The starting design is a 125-residue nanobody that sits against a mostly helical face of the phosphocarrier protein HPr from Bacillota.

Target: MQKLTYKVKKMVGIHARPASALAQFARMYQSDIKLYCQNRCANAKRMVEIMELSIHKDEEILFEICGEDECRVVKALQQYCHSYL

Starting binder: QVQLVESGGGSVQAGGSLRLSCAASGKIGGFMLMGWFRQAPGKEREGVAALVVVPGETYYADSVKGRFTVSLDNAKNTVYLQMNSLKPEDTALYYCAASETFSRDALRPENYAYWGQGTQVTVSA

Folding the sequences together gives this model.
Amino acid sequence: MQKLTYKVKKMVGIHARPASALAQFARMYQSDIKLYCQNRCANAKRMVEIMELSIHKDEEILFEICGEDECRVVKALQQYCHSYL
Amino acid sequence: QVQLVESGGGSVQAGGSLRLSCAASGKIGGFMLMGWFRQAPGKEREGVAALVVVPGETYYADSVKGRFTVSLDNAKNTVYLQMNSLKPEDTALYYCAASETFSRDALRPENYAYWGQGTQVTVSA
Repeated sequence: MQKLTYKVKKMVGIHARPASALAQFARMYQSDIKLYCQNRCANAKRMVEIMELSIHKDEEILFEICGEDECRVVKALQQYCHSYL
Repeated sequence: QVQLVESGGGSVQAGGSLRLSCAASGKIGGFMLMGWFRQAPGKEREGVAALVVVPGETYYADSVKGRFTVSLDNAKNTVYLQMNSLKPEDTALYYCAASETFSRDALRPENYAYWGQGTQVTVSA
């Protein structure tokens, strides 16, 4: 299991378009990816679940990654967060 | 205001090489896809090569695989297309394109919102 925390900086909220982009990115990988905000959980591969977290700028999010490619996924998500979130 | 400016087009004989460049300006973060498309006279615009900016994964049309290489210089906001072993069939107007959204269908023009003006590539037999 790998974990990544990140404070959202680049957007006011993770609504339909950012949620769709994140879900499609996560679907590139074999690992299960869970996304937490304020102790609520979403499957990061499911756009609707991400939107239901109602993530806003300056909120801290947590990814939990588990699978064969989890080390590759955590590195890719670090880059993703820095570039887009 | 986003601008994409292509350069590097020209005429070469079959078997030759060209390197296309596309400089992006006016953008503050956010491109997720960058790609090269081409349109020959009387044909539909087709995807040639594309790059997912993070983590850098590349996609190629079957007709160019092994001959063309797409790459990105993040420091310069410039995407390149190295074209080797050129054939007369590669003659076309080549376009740089970019998207602020992600799609695994990276060679589909419909997934791109920003387009350059195009640069002509002509390959003689």

All structures and binding effects here are computed, not measured. Numbering is sequential along each chain rather than by an antibody scheme.

In CDR1, the binder's F31 makes a backbone hydrogen bond to target Y84, while M32 rests against target A21, Y80 and Y84. In CDR2, V54 meets target Q79, Y80 and Y84. In CDR3, F102 lies across target Q24, F25 and M28, with a backbone hydrogen bond to Q24. Each variant is built on the best design so far, called the baseline.

## Variant 1

Following F31L/A106V, the binder is predicted to bind more strongly, and both substitutions enter the baseline. L31 keeps the backbone hydrogen bond to target Y84, which needs no aromatic ring, while position 106 has no lasting contact before or after. The gain may be indirect: binder P55 and Y59 now meet target F25 and M28 respectively, and binder E57 hydrogen-bonds to target Y29.

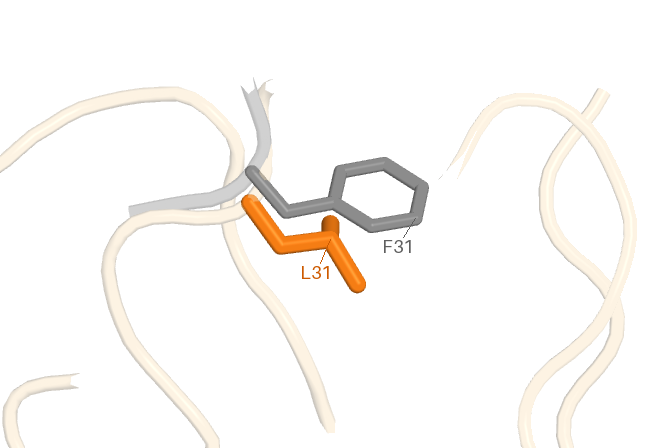
F31L, with the old side chain gray and the new one orange; target residues, blue in close-ups, are too distant to appear. The close-ups each come from a single predicted structure, whose polar contacts are dashed; the text counts only contacts that most of the models share.

## Variant 2

Here G30Y/Y59F/F102Y is examined. Predicted binding is greatly diminished, so the baseline stays. Y102 reaches target Y80 in place of A21, but F59 loses target M28, and Y30 and L31 both lose target Y84. These losses around the central aromatic residue may outweigh the new contacts.

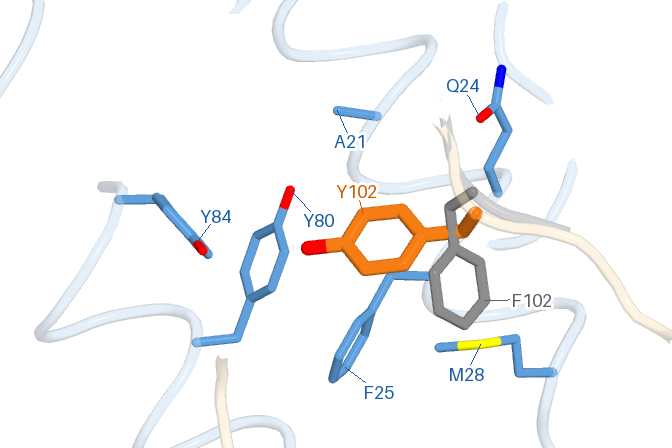
F102Y among target Q24, F25, M28 and Y80, with the old binder laid onto the new pose.

## Variant 3

Predicted affinity after G30E/F102I/S103D is about unchanged, and the substitutions are not kept. E30 forms a salt bridge with target R17, whereas the smaller I102 gives up target A21 and F25, and D103 only grazes target M28. A favorable charge pair may be offsetting poorer hydrophobic packing.

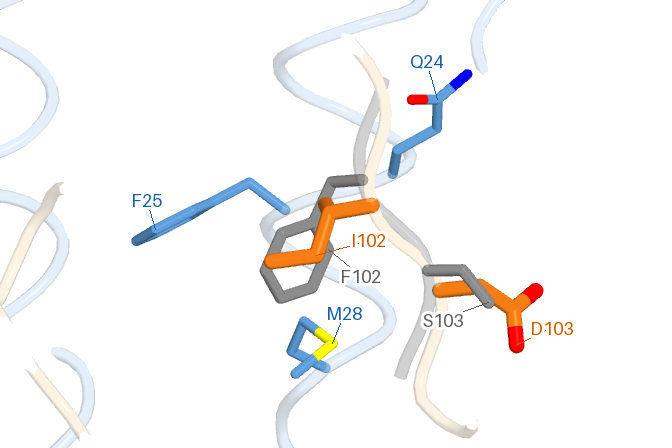
F102I/S103D beside target Q24, F25 and M28, with the old binder laid onto the new pose.

## Variant 4

For G29P/Y59E/S103R, computed affinity is sharply down. The variant cannot be placed reliably on the target, so only the old contacts offer clues. Glutamate puts a charge where Y59 meets the nonpolar target M28, while proline may constrain CDR1 near target Y84.

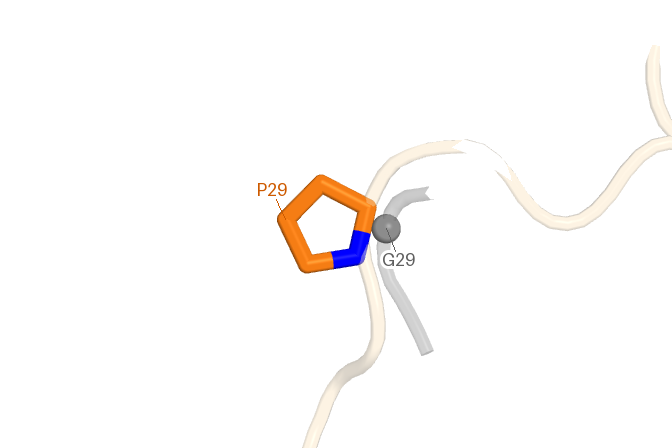
G29P laid onto the earlier design's pose, with no target residue near enough to draw.

## Variant 5

Put simply, G29K/F102Y/R104Y is predicted to make the binder stick far less tightly. No dependable binding geometry emerges. In the baseline, R104 hydrogen-bonds to target Q24 but lies near the similarly positive target R27. Any relief from removing that repulsion apparently fails to compensate for the other changes, including a hydroxyl added to the closely packed F102 ring.

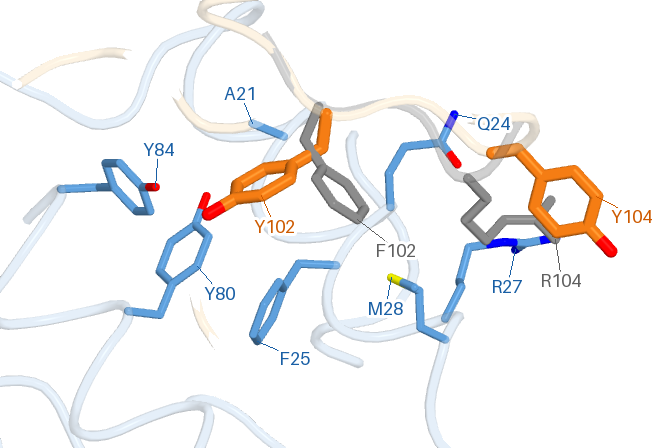
F102Y/R104Y laid onto the earlier design's pose, near target Q24, F25, R27 and M28.

## Variant 6

One would expect P55T/S103Y to bind much more tightly than the baseline, which it replaces. T55 meets target F25 and A76 just as proline does, and Y103 trades a faint contact with target Q24 for one with M28. These contacts alone do not explain the gain. The loops may settle differently, since binder V52 now reaches target M28, binder F102 reaches target Y80, and binder Y59 hydrogen-bonds to target R72.

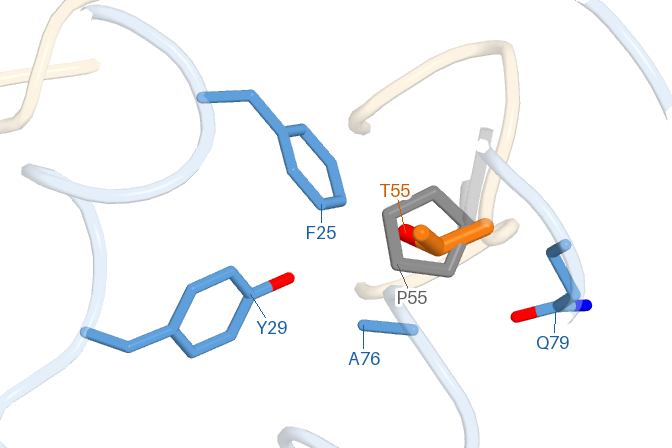
P55T beside target F25, Y29, A76 and Q79.

## Variant 7

Following L31M/T55S, the binder is predicted to bind far more weakly. Serine lacks threonine's methyl group, and S55 keeps target A76 but loses F25. That small nonpolar contact may matter, although M31 also gives up a light touch on target Y84.

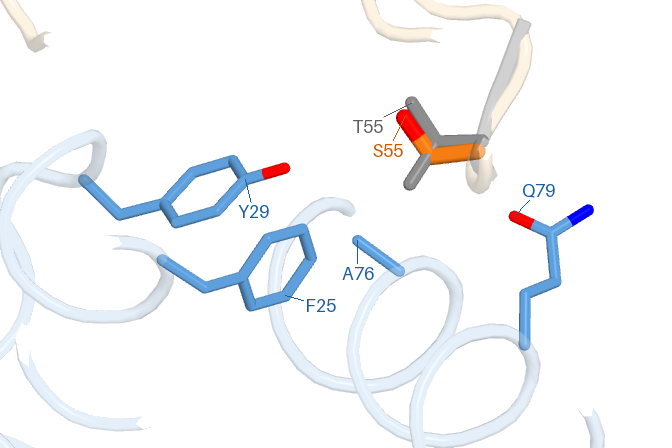
T55S beside target F25, Y29, A76 and Q79.

## Variant 8

Here T101D/R104K is examined. Modelled binding is essentially unaffected, and the baseline stands. In CDR3, D101 sits more closely against target Q24, and F102 regains its backbone hydrogen bond there. K104 preserves the positive charge and only skims target R27 and M28, consistent with a conservative exchange.

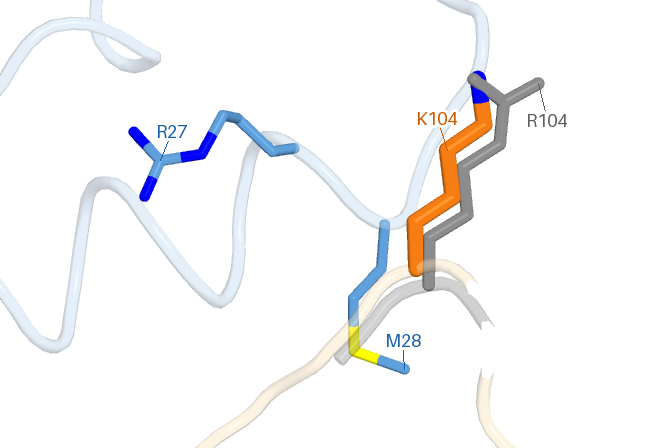
R104K near target R27 and M28.

## Variant 9

Predicted affinity after T55S/E57P is greatly reduced, and the bound arrangement is uncertain. In the baseline, E57 hydrogen-bonds to target Y29 and forms a salt bridge with target R72. A proline side chain can do neither, a plausible cost on top of trimming T55.

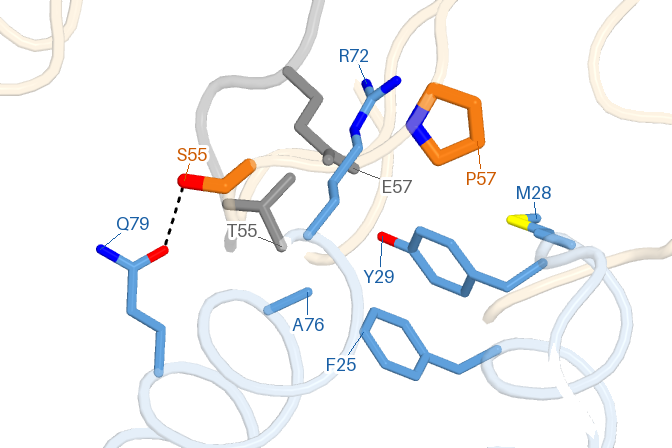
T55S/E57P near target F25, Y29, R72 and A76.

## Variant 10

For E57W/F102S, computed affinity falls steeply, with no trustworthy placement on the target. Tryptophan removes the charge that pairs with target R72, and serine removes the ring covering target F25, M28 and Y80. Two likely anchors go together, so their effects cannot be separated.

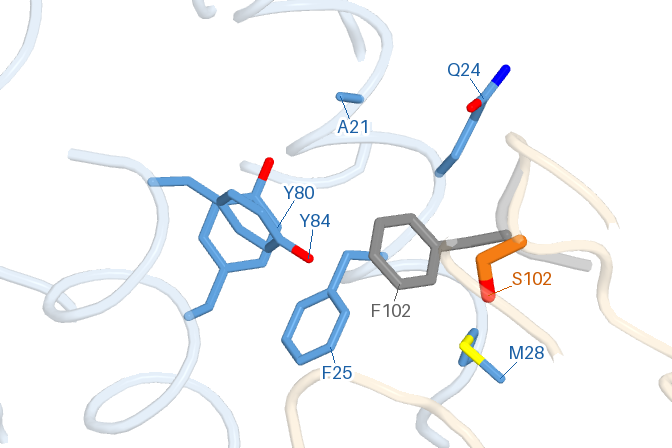
F102S laid onto the earlier design's pose, among target Q24, F25, M28 and Y80.

## Variant 11

Put simply, M32A/T101D/R104K is predicted to leave the binder sticking about as before, and it is not adopted. The short A32 loses target Y84, while K104 settles against target M28 and D101 stays marginal at target Q24. The methionine's contact therefore seems dispensable, at least in this combination.

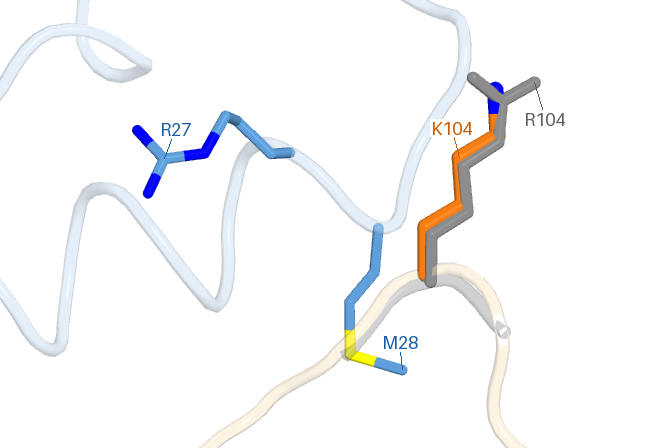
R104K beside target R27 and M28.

## Variant 12

One would expect T55P/E57R to bind far more weakly than the baseline. Its position on the target is unresolved. Arginine reverses the charge facing target R72, probably turning attraction into repulsion, and the returning proline may also restrict CDR2.

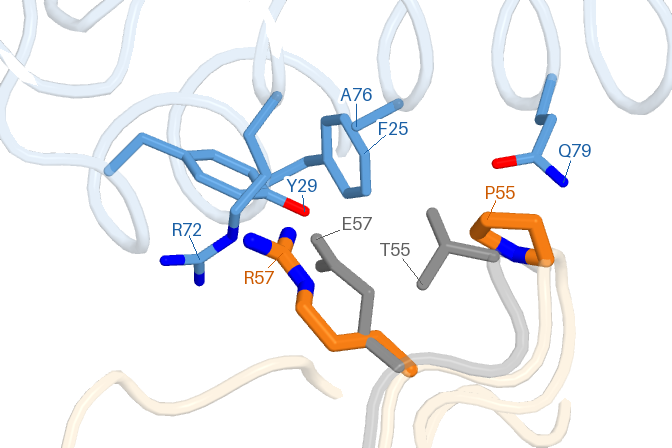
T55P/E57R laid onto the earlier design's pose, near target F25, Y29, R72 and A76.

## Variant 13

Following G30D/T101E/R104K, the binder is predicted to bind more strongly, and all three substitutions join the baseline. D30 brings a negative charge just within reach of target R17, K104 lies against target M28, and both E101 and the F102 backbone hydrogen-bond to target Q24. Glutamate's extra length may allow the bond that D101 lacks in variants 8 and 11, though no substitution is tested alone.

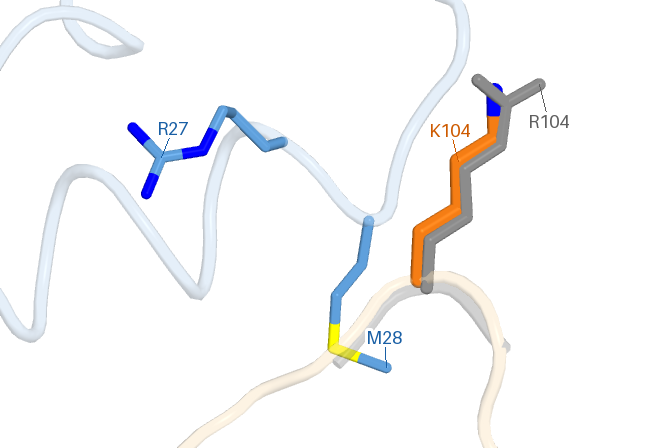
R104K alongside target R27 and M28.

## Variant 14

Here D30S/T55V/F102Q is examined. Predicted binding is severely diminished, and no reliable complex emerges. Glutamine puts a polar amide where the baseline's ring covers target F25, M28 and Y80, probably a poor match. Losing the charge near target R17 and the hydroxyl of binder T55 could also contribute.

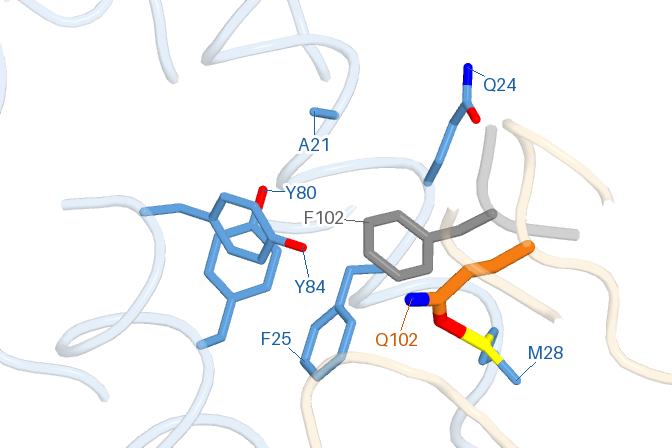
F102Q among target Q24, F25, M28 and Y80.

## Variant 15

Modelled affinity after D30G/L33N/F102T is much reduced. T102 still meets target F25 and M28 but loses Q24 and Y80, and binder E101 also loses its hydrogen bond to target Q24. G30 and N33 drop faint contacts with target R17 and M28 respectively. Threonine seems too small to span this surface.

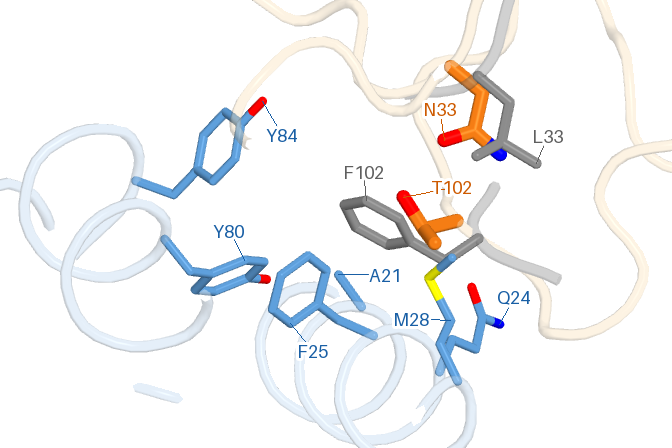
F102T/L33N with target Q24, F25, M28 and Y80.

## Variant 16

For T55P/K104R, computed affinity is far lower. P55 retains target F25, A76 and Q79, while R104 meets target M28 more loosely than lysine does. Such small differences hardly explain the drop. Since exchanging arginine and lysine accompanies little change in variants 8 and 11, proline's constraint on CDR2 is the likelier cause.

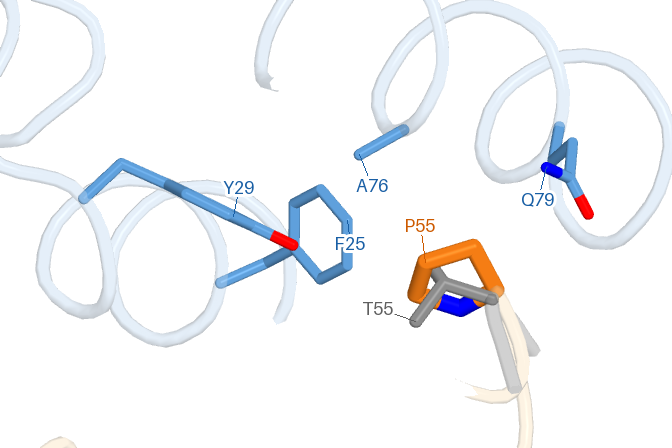
T55P beside target F25, Y29, A76 and Q79.

## Variant 17

Put simply, D30R/Y103W/V106F is predicted to make the binder stick much less tightly. W103 gains a backbone hydrogen bond to target Q24 and F106 leans on target M28, but R30 places a positive charge beside target R17. Repulsion there, together with the lost bond between binder E101 and target Q24, may outweigh the additions.

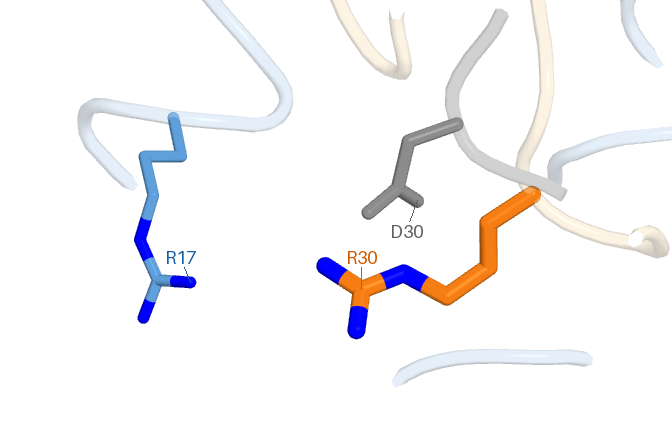
D30R near target R17.

## Variant 18

One would expect Y59W/F102L to bind much more weakly than the baseline. L102 keeps target Q24, F25 and M28 but misses Y80. W59 presses against target M28 while binder K104 loses it. Leucine may be a poor stand-in for the flat ring, or the bulky tryptophan may disturb the fit.

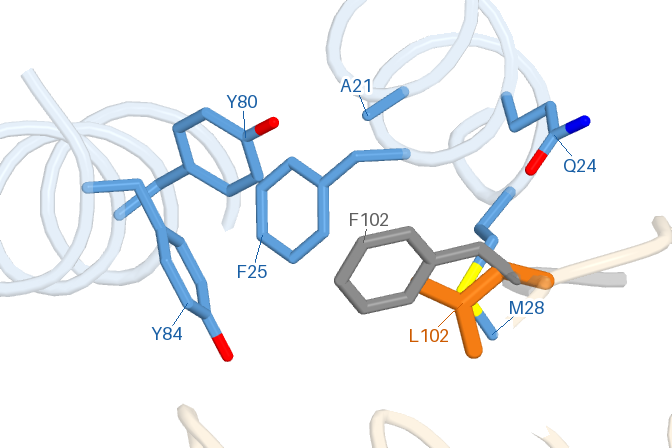
F102L among target Q24, F25, M28 and Y80.

## The final design and what the target wants

Variant 13 is the best design, with predicted binding far stronger than at the start and a confidently modelled interface. It carries G30D/F31L/P55T/T101E/S103Y/R104K/A106V.

Final binder: QVQLVESGGGSVQAGGSLRLSCAASGKIGDLMLMGWFRQAPGKEREGVAALVVVTGETYYADSVKGRFTVSLDNAKNTVYLQMNSLKPEDTALYYCAASEEFYKDVLRPENYAYWGQGTQVTVSA

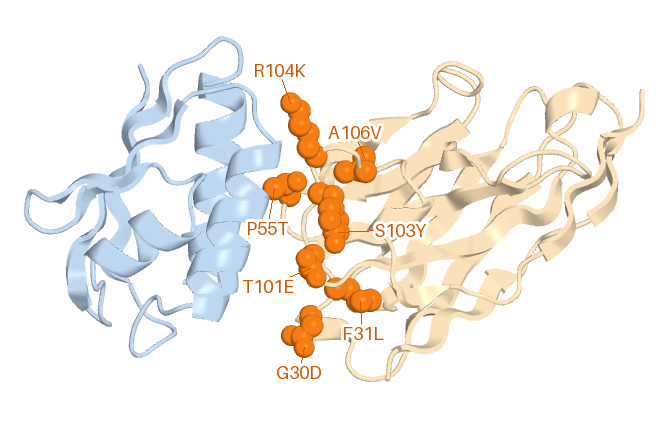
The final complex, with the target pale blue, the binder pale orange and side chains that differ from the start as orange spheres.

The predictions favor a hydrophobic center flanked by matched polar groups. At binder position 102 they favor phenylalanine, which spans target Q24, F25, M28 and Y80. Only the variant with isoleucine holds level, and it also gains a salt bridge. In CDR2, binder V52 covers target M28, binder V54 covers target F25, Q79 and Y84, and threonine at 55 suits target F25, A76 and Q79.

Around this center, they favor glutamate at binder position 57 for target Y29 and R72, glutamate at 101 for target Q24, and an acidic residue at 30 near target R17. Lysine at 104 adds contact with target M28, while binder M32 appears less important.

The changes to avoid are positive charges at binder positions 30 and 57, loss of the acid at 57, small or polar residues at 102, and proline or serine at 55. Because every variant combines substitutions, each of these preferences remains an inference.